# Nanobody design against a molybdopterin synthase subunit

The target is the molybdopterin synthase sulfur carrier subunit from Agaricomycetes.

Target sequence: MAALRTPSITVLYFAAASTATGLTTEEVELPRAQGGEGASLPLTQLAALLTSRHPNTSLGSVLEESQWAVDAEMVEDPTQVTLRGGEEVAVICPVSGG

Starting nanobody, numbered sequentially along the chain: QVKLEESGGGLVQAGGSLRLSCAASERPSSDFAMAWFRQAPGAEREFVAVIRWNGGRTYYADSVKGRFTISRDNAKVTVYLQMNNLKREDTAVYFCAVSLDIILLRRPEFYDYWGQGTQVTVSS

Computed backbone of the complex, before any changes:
């Protein structure tokens, strides 16, 4: 029996996002909701969360210009997505010209 | 060019099982994904399942979750689709596909190489 888990997501970094973080992947625990109930995170808040984990980097600027893919599907409207744990979230950076 | 050879299709009774195989003629890239799509008569090709080669992460269409399992044999560059509890609506031509882009994997336009397809027919 595995220990009680905190919900988390897997973030994939490519190109400029990988350069900014020094990582290709990161396991990110979801913040606890108010009142201690289950954890979730609106996708619109993920950029701020990731930026706070990597201070003094260019990640914030990279994320402002990037799109998200969740579980291998491009997200057209981030306001419609809430992360609940187990998702794979890729940062889709605009092409920087190679 | 990578060639994809599917096998394992056929006629099966509802509730039965089949296992599809797809072998790539060579490793397509250092990182790639292999997937199964299917197409029923008169319908568009639809996503069934995908496995990202490095790491083995899998995704499934909602209609097959819990019944189908995608797996791989790294040494043979071969992907499998174990299909259990088959239903009449699973009747289709099943296509193997390879994507060299490992990020966006659920739509056919993101795939670079395609097999010729193998027929799966589920009878009542």

All structures and binding outcomes here are predictions, with no measurements behind them.

## The CDR3 loop

Do proline in place of the binder's Ile103 and methionine in place of its Arg106 weaken binding? No, they strengthen predicted binding, and this mutant becomes the template for further mutations. Like the isoleucine, Pro103 rests against target Phe14 and Ile92. Met106 still lies against target Ala72 and Glu73, but lacks arginine's hydrogen bond to the Asp71 backbone. Binder Arg57 moves its salt bridge from target Asp71 to Glu88, while binder Arg52 and Leu104 gain packing against target Glu88 and Ile92, respectively. This pairing cannot show which mutation deserves the credit.

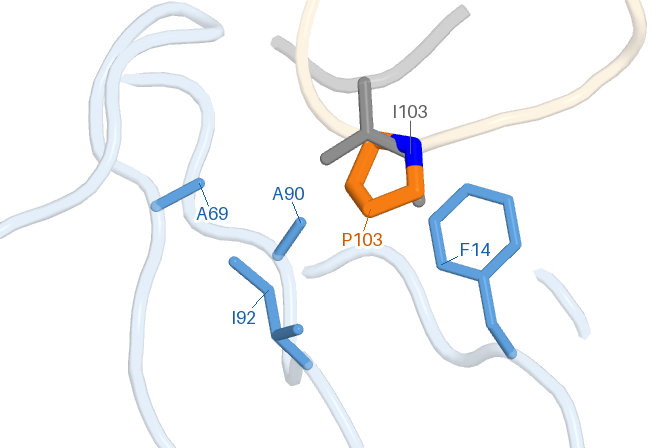
Proline (orange) in place of Ile103 (gray), with target Phe14, Ala69, Ala90 and Ile92 (blue). Here and below, any dashes link polar atoms that lie close in one sampled model; the discussion ignores those that don't recur across predictions.

Is binding better with leucine in place of Ile102 and isoleucine in place of Pro103? No, it is predicted to be far worse. In the template, Ile102 only grazes target Phe14, while Pro103 sits against Phe14 and Ile92. The mutant cannot be placed reliably, so its contacts offer no explanation.

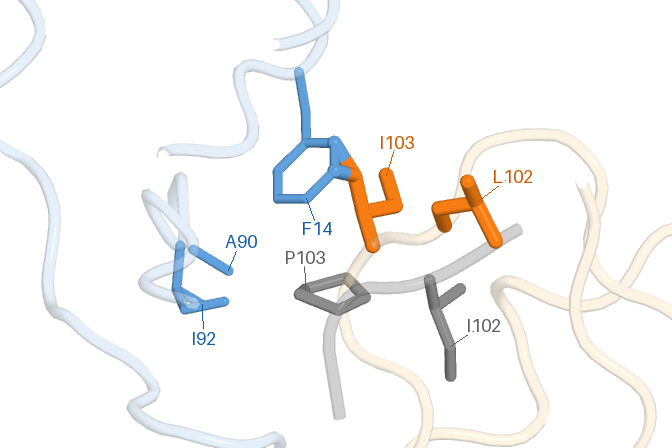
Leucine in place of Ile102 and isoleucine in place of Pro103, with target Phe14, Ala90 and Ile92.

With serine in place of Pro103 and valine in place of Leu104, does the mutant retain, exceed or fall short of the template's binding? It falls far short in the prediction. Ser103 keeps target Phe14 but loses Ile92. Leu104 covers target Glu73, Met74 and Ile92, whereas the shorter valine merely brushes Ala69, Ala72 and Met74. Binder Arg57 also returns its salt bridge to target Asp71. Poorer cover of the nonpolar surface may explain the loss.

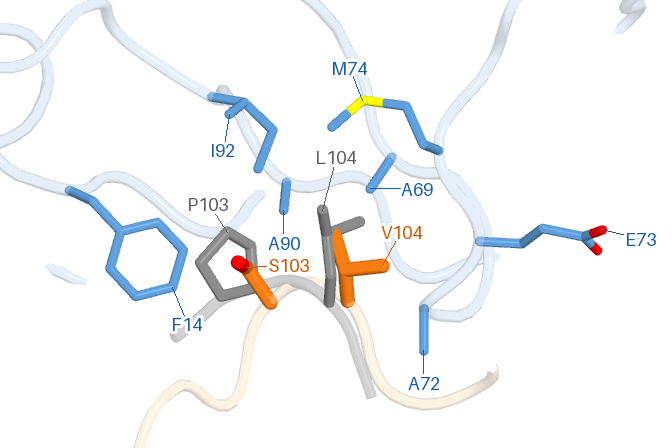
Serine in place of Pro103 and valine in place of Leu104, with target Phe14, Met74 and Ile92.

Is it true that glutamate in place of Asp101 makes a poorer binder? Yes, predicted binding is much poorer. Aspartate skims target Phe14, and the longer glutamate finds no lasting contact. Binder Leu105 loses its backbone hydrogen bond to target Ala72, and binder Met106 its packing there, suggesting that this peripheral residue helps shape the loop.

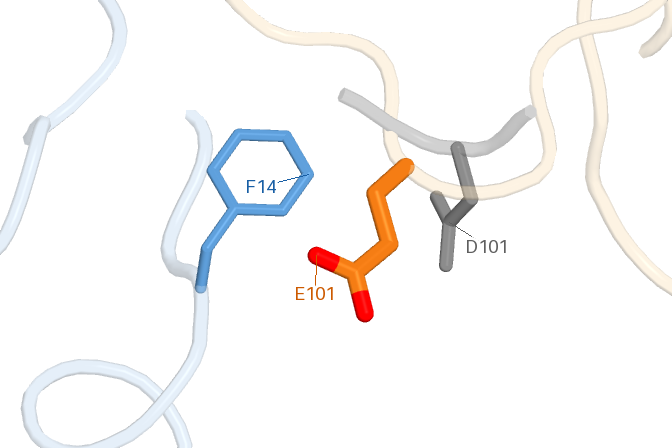
Glutamate in place of Asp101, with target Phe14.

## CDR2 arginines and CDR3 leucines

Do lysine in place of Arg57 and isoleucine in place of Leu104 weaken binding? Yes, predicted binding drops sharply. Arg57 hydrogen-bonds to target Thr10 and the Gly86 backbone and forms a salt bridge with Glu88. Lysine keeps the charge but lacks arginine's broad hydrogen-bonding head, and hardly reaches Gly86 and Glu88. Ile104 holds target Met74 and Ile92 but loses Glu73. Either mutation could be responsible.

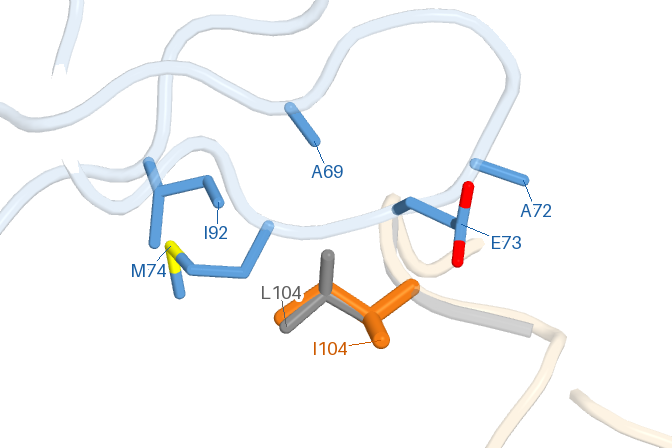
Isoleucine in place of Leu104, with target Glu73, Met74 and Ile92.

Is binding better with phenylalanine in place of Leu105, or not? It is computed to be far worse. Leu105 lies against target Ala72, their backbones joined by a hydrogen bond. The mutant has no dependable pose; perhaps the ring disturbs this close approach.

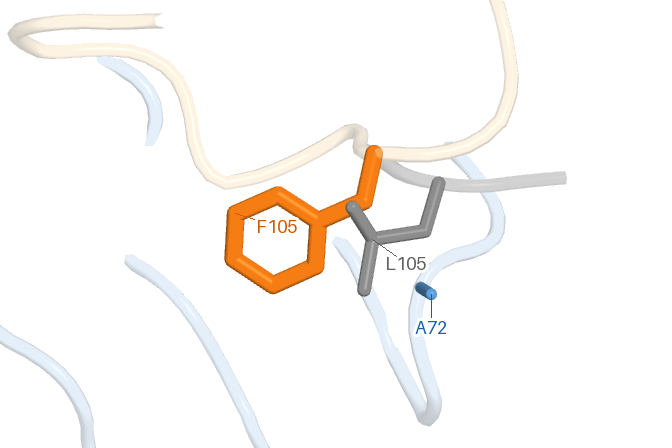
Phenylalanine in place of Leu105, with target Ala72.

With threonine in place of Arg52, does binding match, exceed or fall short of the template's? It is predicted to fall far short. Arg52 both leans on target Glu88 and pairs with its charge. The mutant's placement is uncertain, but a short, neutral threonine cannot supply that salt bridge.

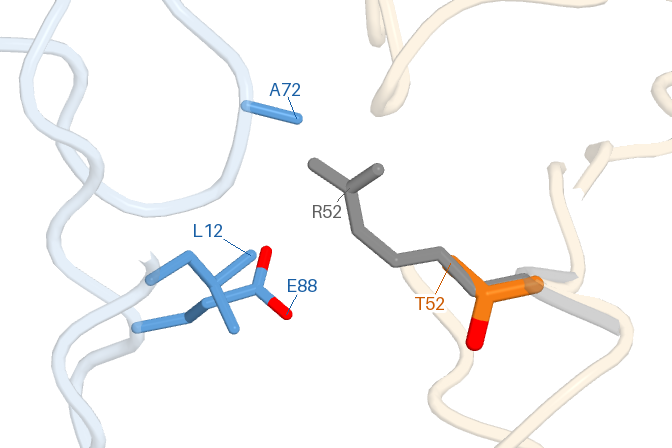
Threonine in place of Arg52, overlaid on the template's pose, with target Leu12, Ala72 and Glu88.

A colleague thinks tyrosine in place of Leu104 gives poorer binding; is that so? Yes, much poorer in the prediction. Leucine fits against target Glu73, Met74 and Ile92, while the mutant finds no convincing pose. A larger ring with a polar tip may not suit that space.

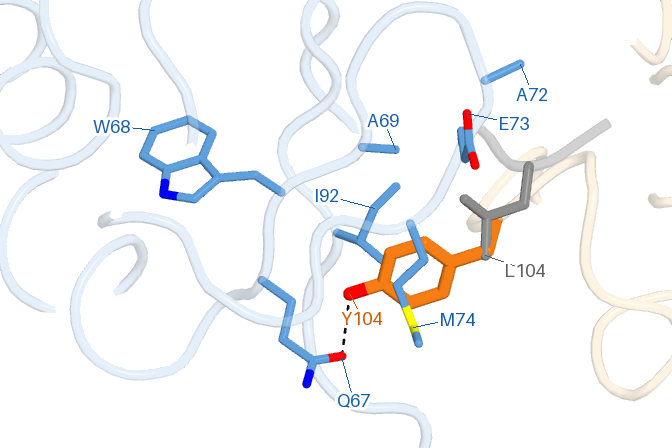
Tyrosine in place of Leu104, with target Ala69, Glu73, Met74 and Ile92.

Does methionine in place of Arg57 weaken binding? Yes, modelled binding weakens greatly, and no clear pose emerges. Methionine is long and flexible, but cannot reproduce arginine's polar bonds to target Thr10, Gly86 and Glu88, which probably accounts for the loss.

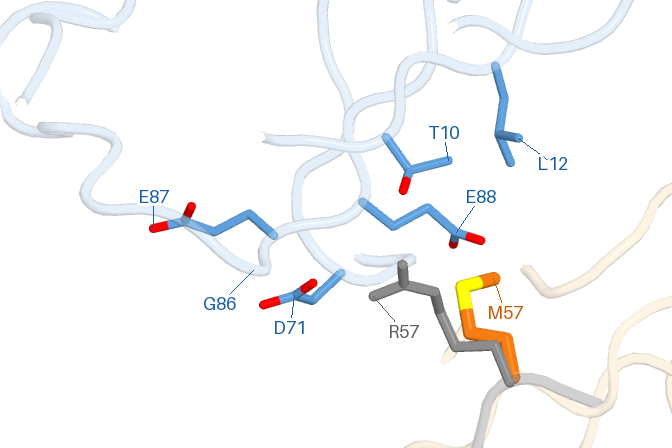
Methionine in place of Arg57, overlaid on the template's pose, with target Thr10, Gly86 and Glu88.

## Around target Ala72 and Phe14

Is binding better with leucine in place of Met106, or not? Predicted binding is better, and this mutant becomes the template. Both side chains rest against target Ala72 and Glu73, and binder Arg57 actually loses its salt bridge to target Glu88. The contacts do not explain the gain, though the less flexible leucine may cost less to hold in position.

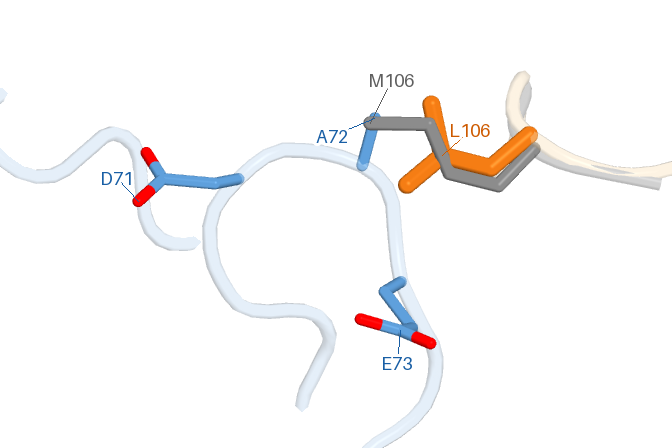
Leucine in place of Met106, with target Asp71, Ala72 and Glu73.

Does a mutant with phenylalanine in place of Pro103 retain, exceed or fall short of the template's binding? It is expected to fall far short. The ring meets target Phe14 but misses Ile92, which proline reaches. Binder Arg52 and Arg57 lose their packing against target Glu88, and the hydrogen bond to target Thr10 disappears, so the added bulk may shift the whole nanobody.

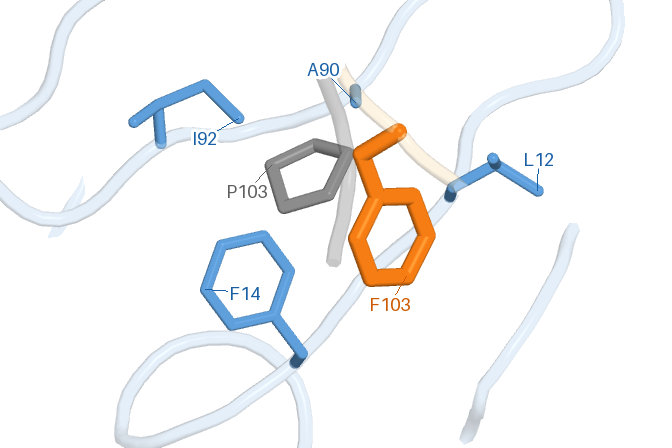
Phenylalanine in place of Pro103, with target Leu12, Phe14, Ala90 and Ile92.

Is it true that asparagine in place of Tyr59 gives poorer binding? Yes, by a wide predicted margin. This CDR2 tyrosine spans target Asp71, Ala72 and Glu88 and hydrogen-bonds to Glu88. The mutant has no trustworthy pose, and asparagine is probably too short to do both jobs.

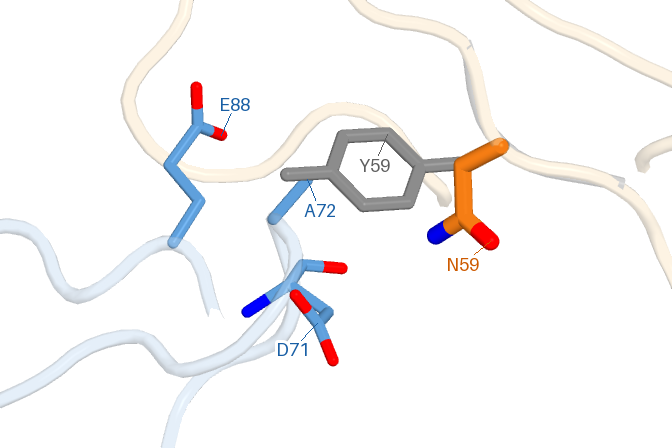
Asparagine in place of Tyr59, overlaid on the template's pose, with target Asp71, Ala72 and Glu88.

Does arginine in place of Leu105 weaken binding? Yes, severely in the prediction, leaving the pose unresolved. Leucine's hydrogen bond to target Ala72 uses only backbone atoms, yet neither arginine nor phenylalanine can stand in. Its compact nonpolar side chain seems to matter too.

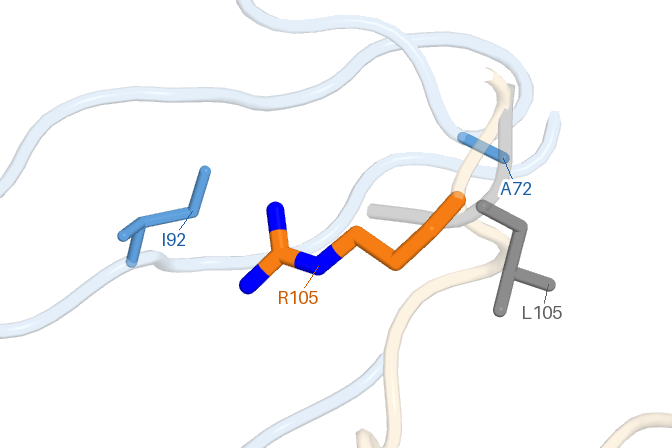
Arginine in place of Leu105, overlaid on the template's pose, with target Ala72 and Ile92.

Is binding better with glutamate in place of Tyr59 and phenylalanine in place of Leu105? No, computed binding is far worse, with no reliable pose. Both template residues touch target Ala72, and glutamate might repel target Asp71 and Glu88. However, Phe105 alone is damaging in the earlier template, so glutamate's share is unknown.

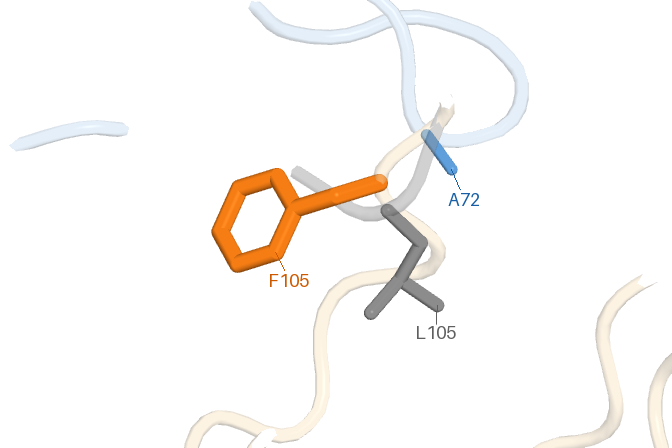
Phenylalanine in place of Leu105, overlaid on the template's pose, with target Ala72.

With proline in place of Leu106, does binding match, exceed or fall short of the template's? Predicted binding falls far short. Leucine lies along target Ala72 and Glu73, whereas the mutant cannot be positioned with confidence. Proline may distort the backbone where neighbouring binder Leu105 bonds to the target.

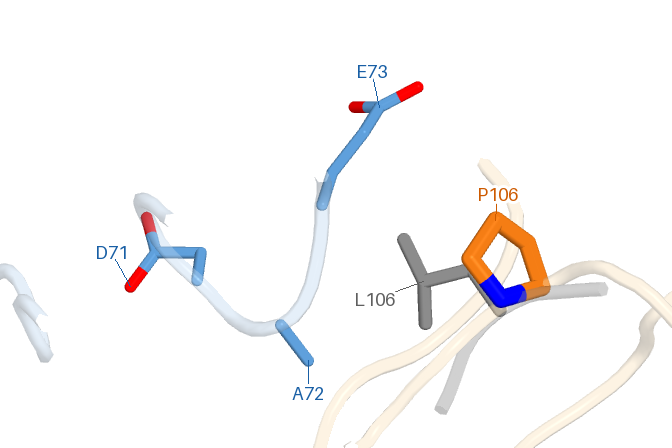
Proline in place of Leu106, overlaid on the template's pose, with target Asp71, Ala72 and Glu73.

## Along the target strand from Glu88 to Ile92

A colleague expects poorer binding with asparagine in place of Arg52 and phenylalanine in place of Ile102; do the predictions agree? Yes, they make it far poorer, with no settled pose. Losing the salt bridge to target Glu88 is a plausible cause, as with threonine, but the larger residue near target Phe14 could contribute.

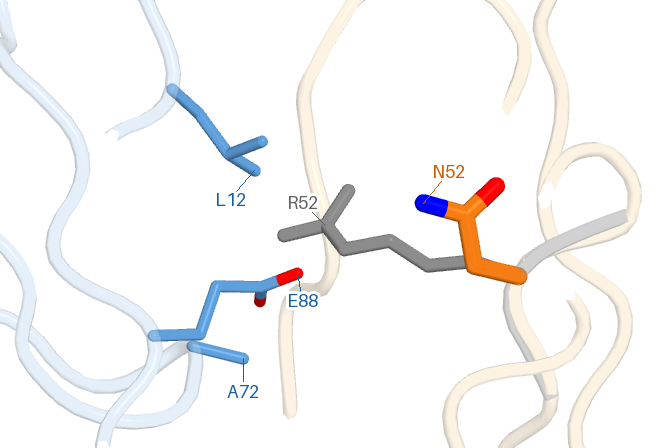
Asparagine in place of Arg52, overlaid on the template's pose, with target Leu12, Ala72 and Glu88.

Does isoleucine in place of Leu104, on its own, weaken binding? Yes, predicted binding is much weaker, and the pose is uncertain. The two side chains differ only in branching, which suggests that the fit against target Glu73, Met74 and Ile92 depends on shape as well as hydrophobicity.

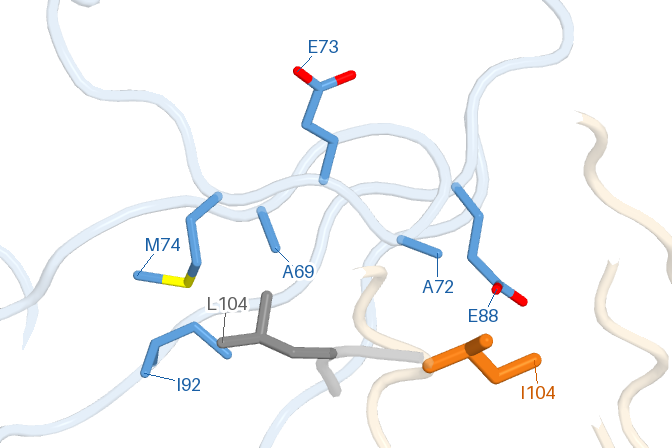
Isoleucine in place of Leu104, with target Ala69, Glu73, Met74 and Ile92.

Is binding better with isoleucine in place of Pro103, or not? It is predicted to be worse. Isoleucine still meets target Phe14 and Ile92, but binder Arg52 loses its packing against target Glu88, and binder Arg57 its hydrogen bond to target Thr10. This lone reversal shows that proline helps in this template, perhaps by stiffening CDR3 so that CDR2 also seats well.

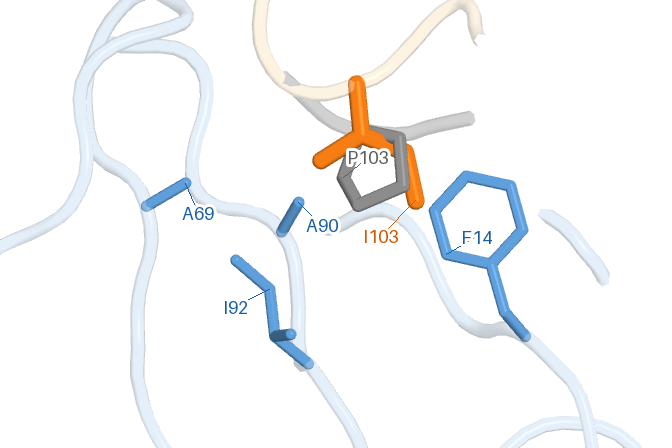
Isoleucine in place of Pro103, with target Phe14, Ala69, Ala90 and Ile92.

## The whole interface

The best design carries proline in place of Ile103 and leucine in place of Arg106. It is predicted to bind far better than the starting nanobody, with moderate confidence in the modelled interface.

Final sequence: QVKLEESGGGLVQAGGSLRLSCAASERPSSDFAMAWFRQAPGAEREFVAVIRWNGGRTYYADSVKGRFTISRDNAKVTVYLQMNNLKREDTAVYFCAVSLDIPLLLRPEFYDYWGQGTQVTVSS

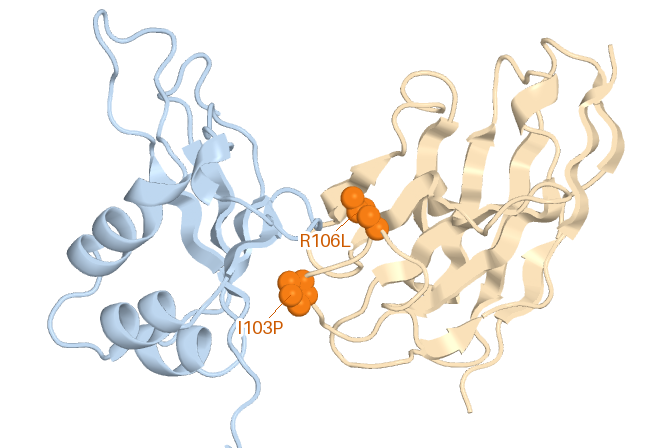
The final complex, with the target pale blue, the binder pale orange, and the changed side chains, Pro103 and Leu106, as orange spheres.

In CDR2, the predictions favor long side chains with polar ends gathered around target Glu88. Binder Arg52 supplies the salt bridge, Arg57 hydrogen-bonds to target Thr10 and Gly86, and binder Tyr59 combines ring packing with a hydrogen bond.

In CDR3, they favor closely fitted nonpolar residues: proline at 103 against target Phe14 and Ile92, leucine at 104 against target Glu73, Met74 and Ile92, and leucines at 105 and 106 along target Ala72, with the backbone hydrogen bond from 105 intact.

They argue against neutralizing either CDR2 arginine, shortening binder Tyr59, lengthening binder Asp101, placing aromatic rings at 103 to 105, changing the branching at 104, or putting proline at 106.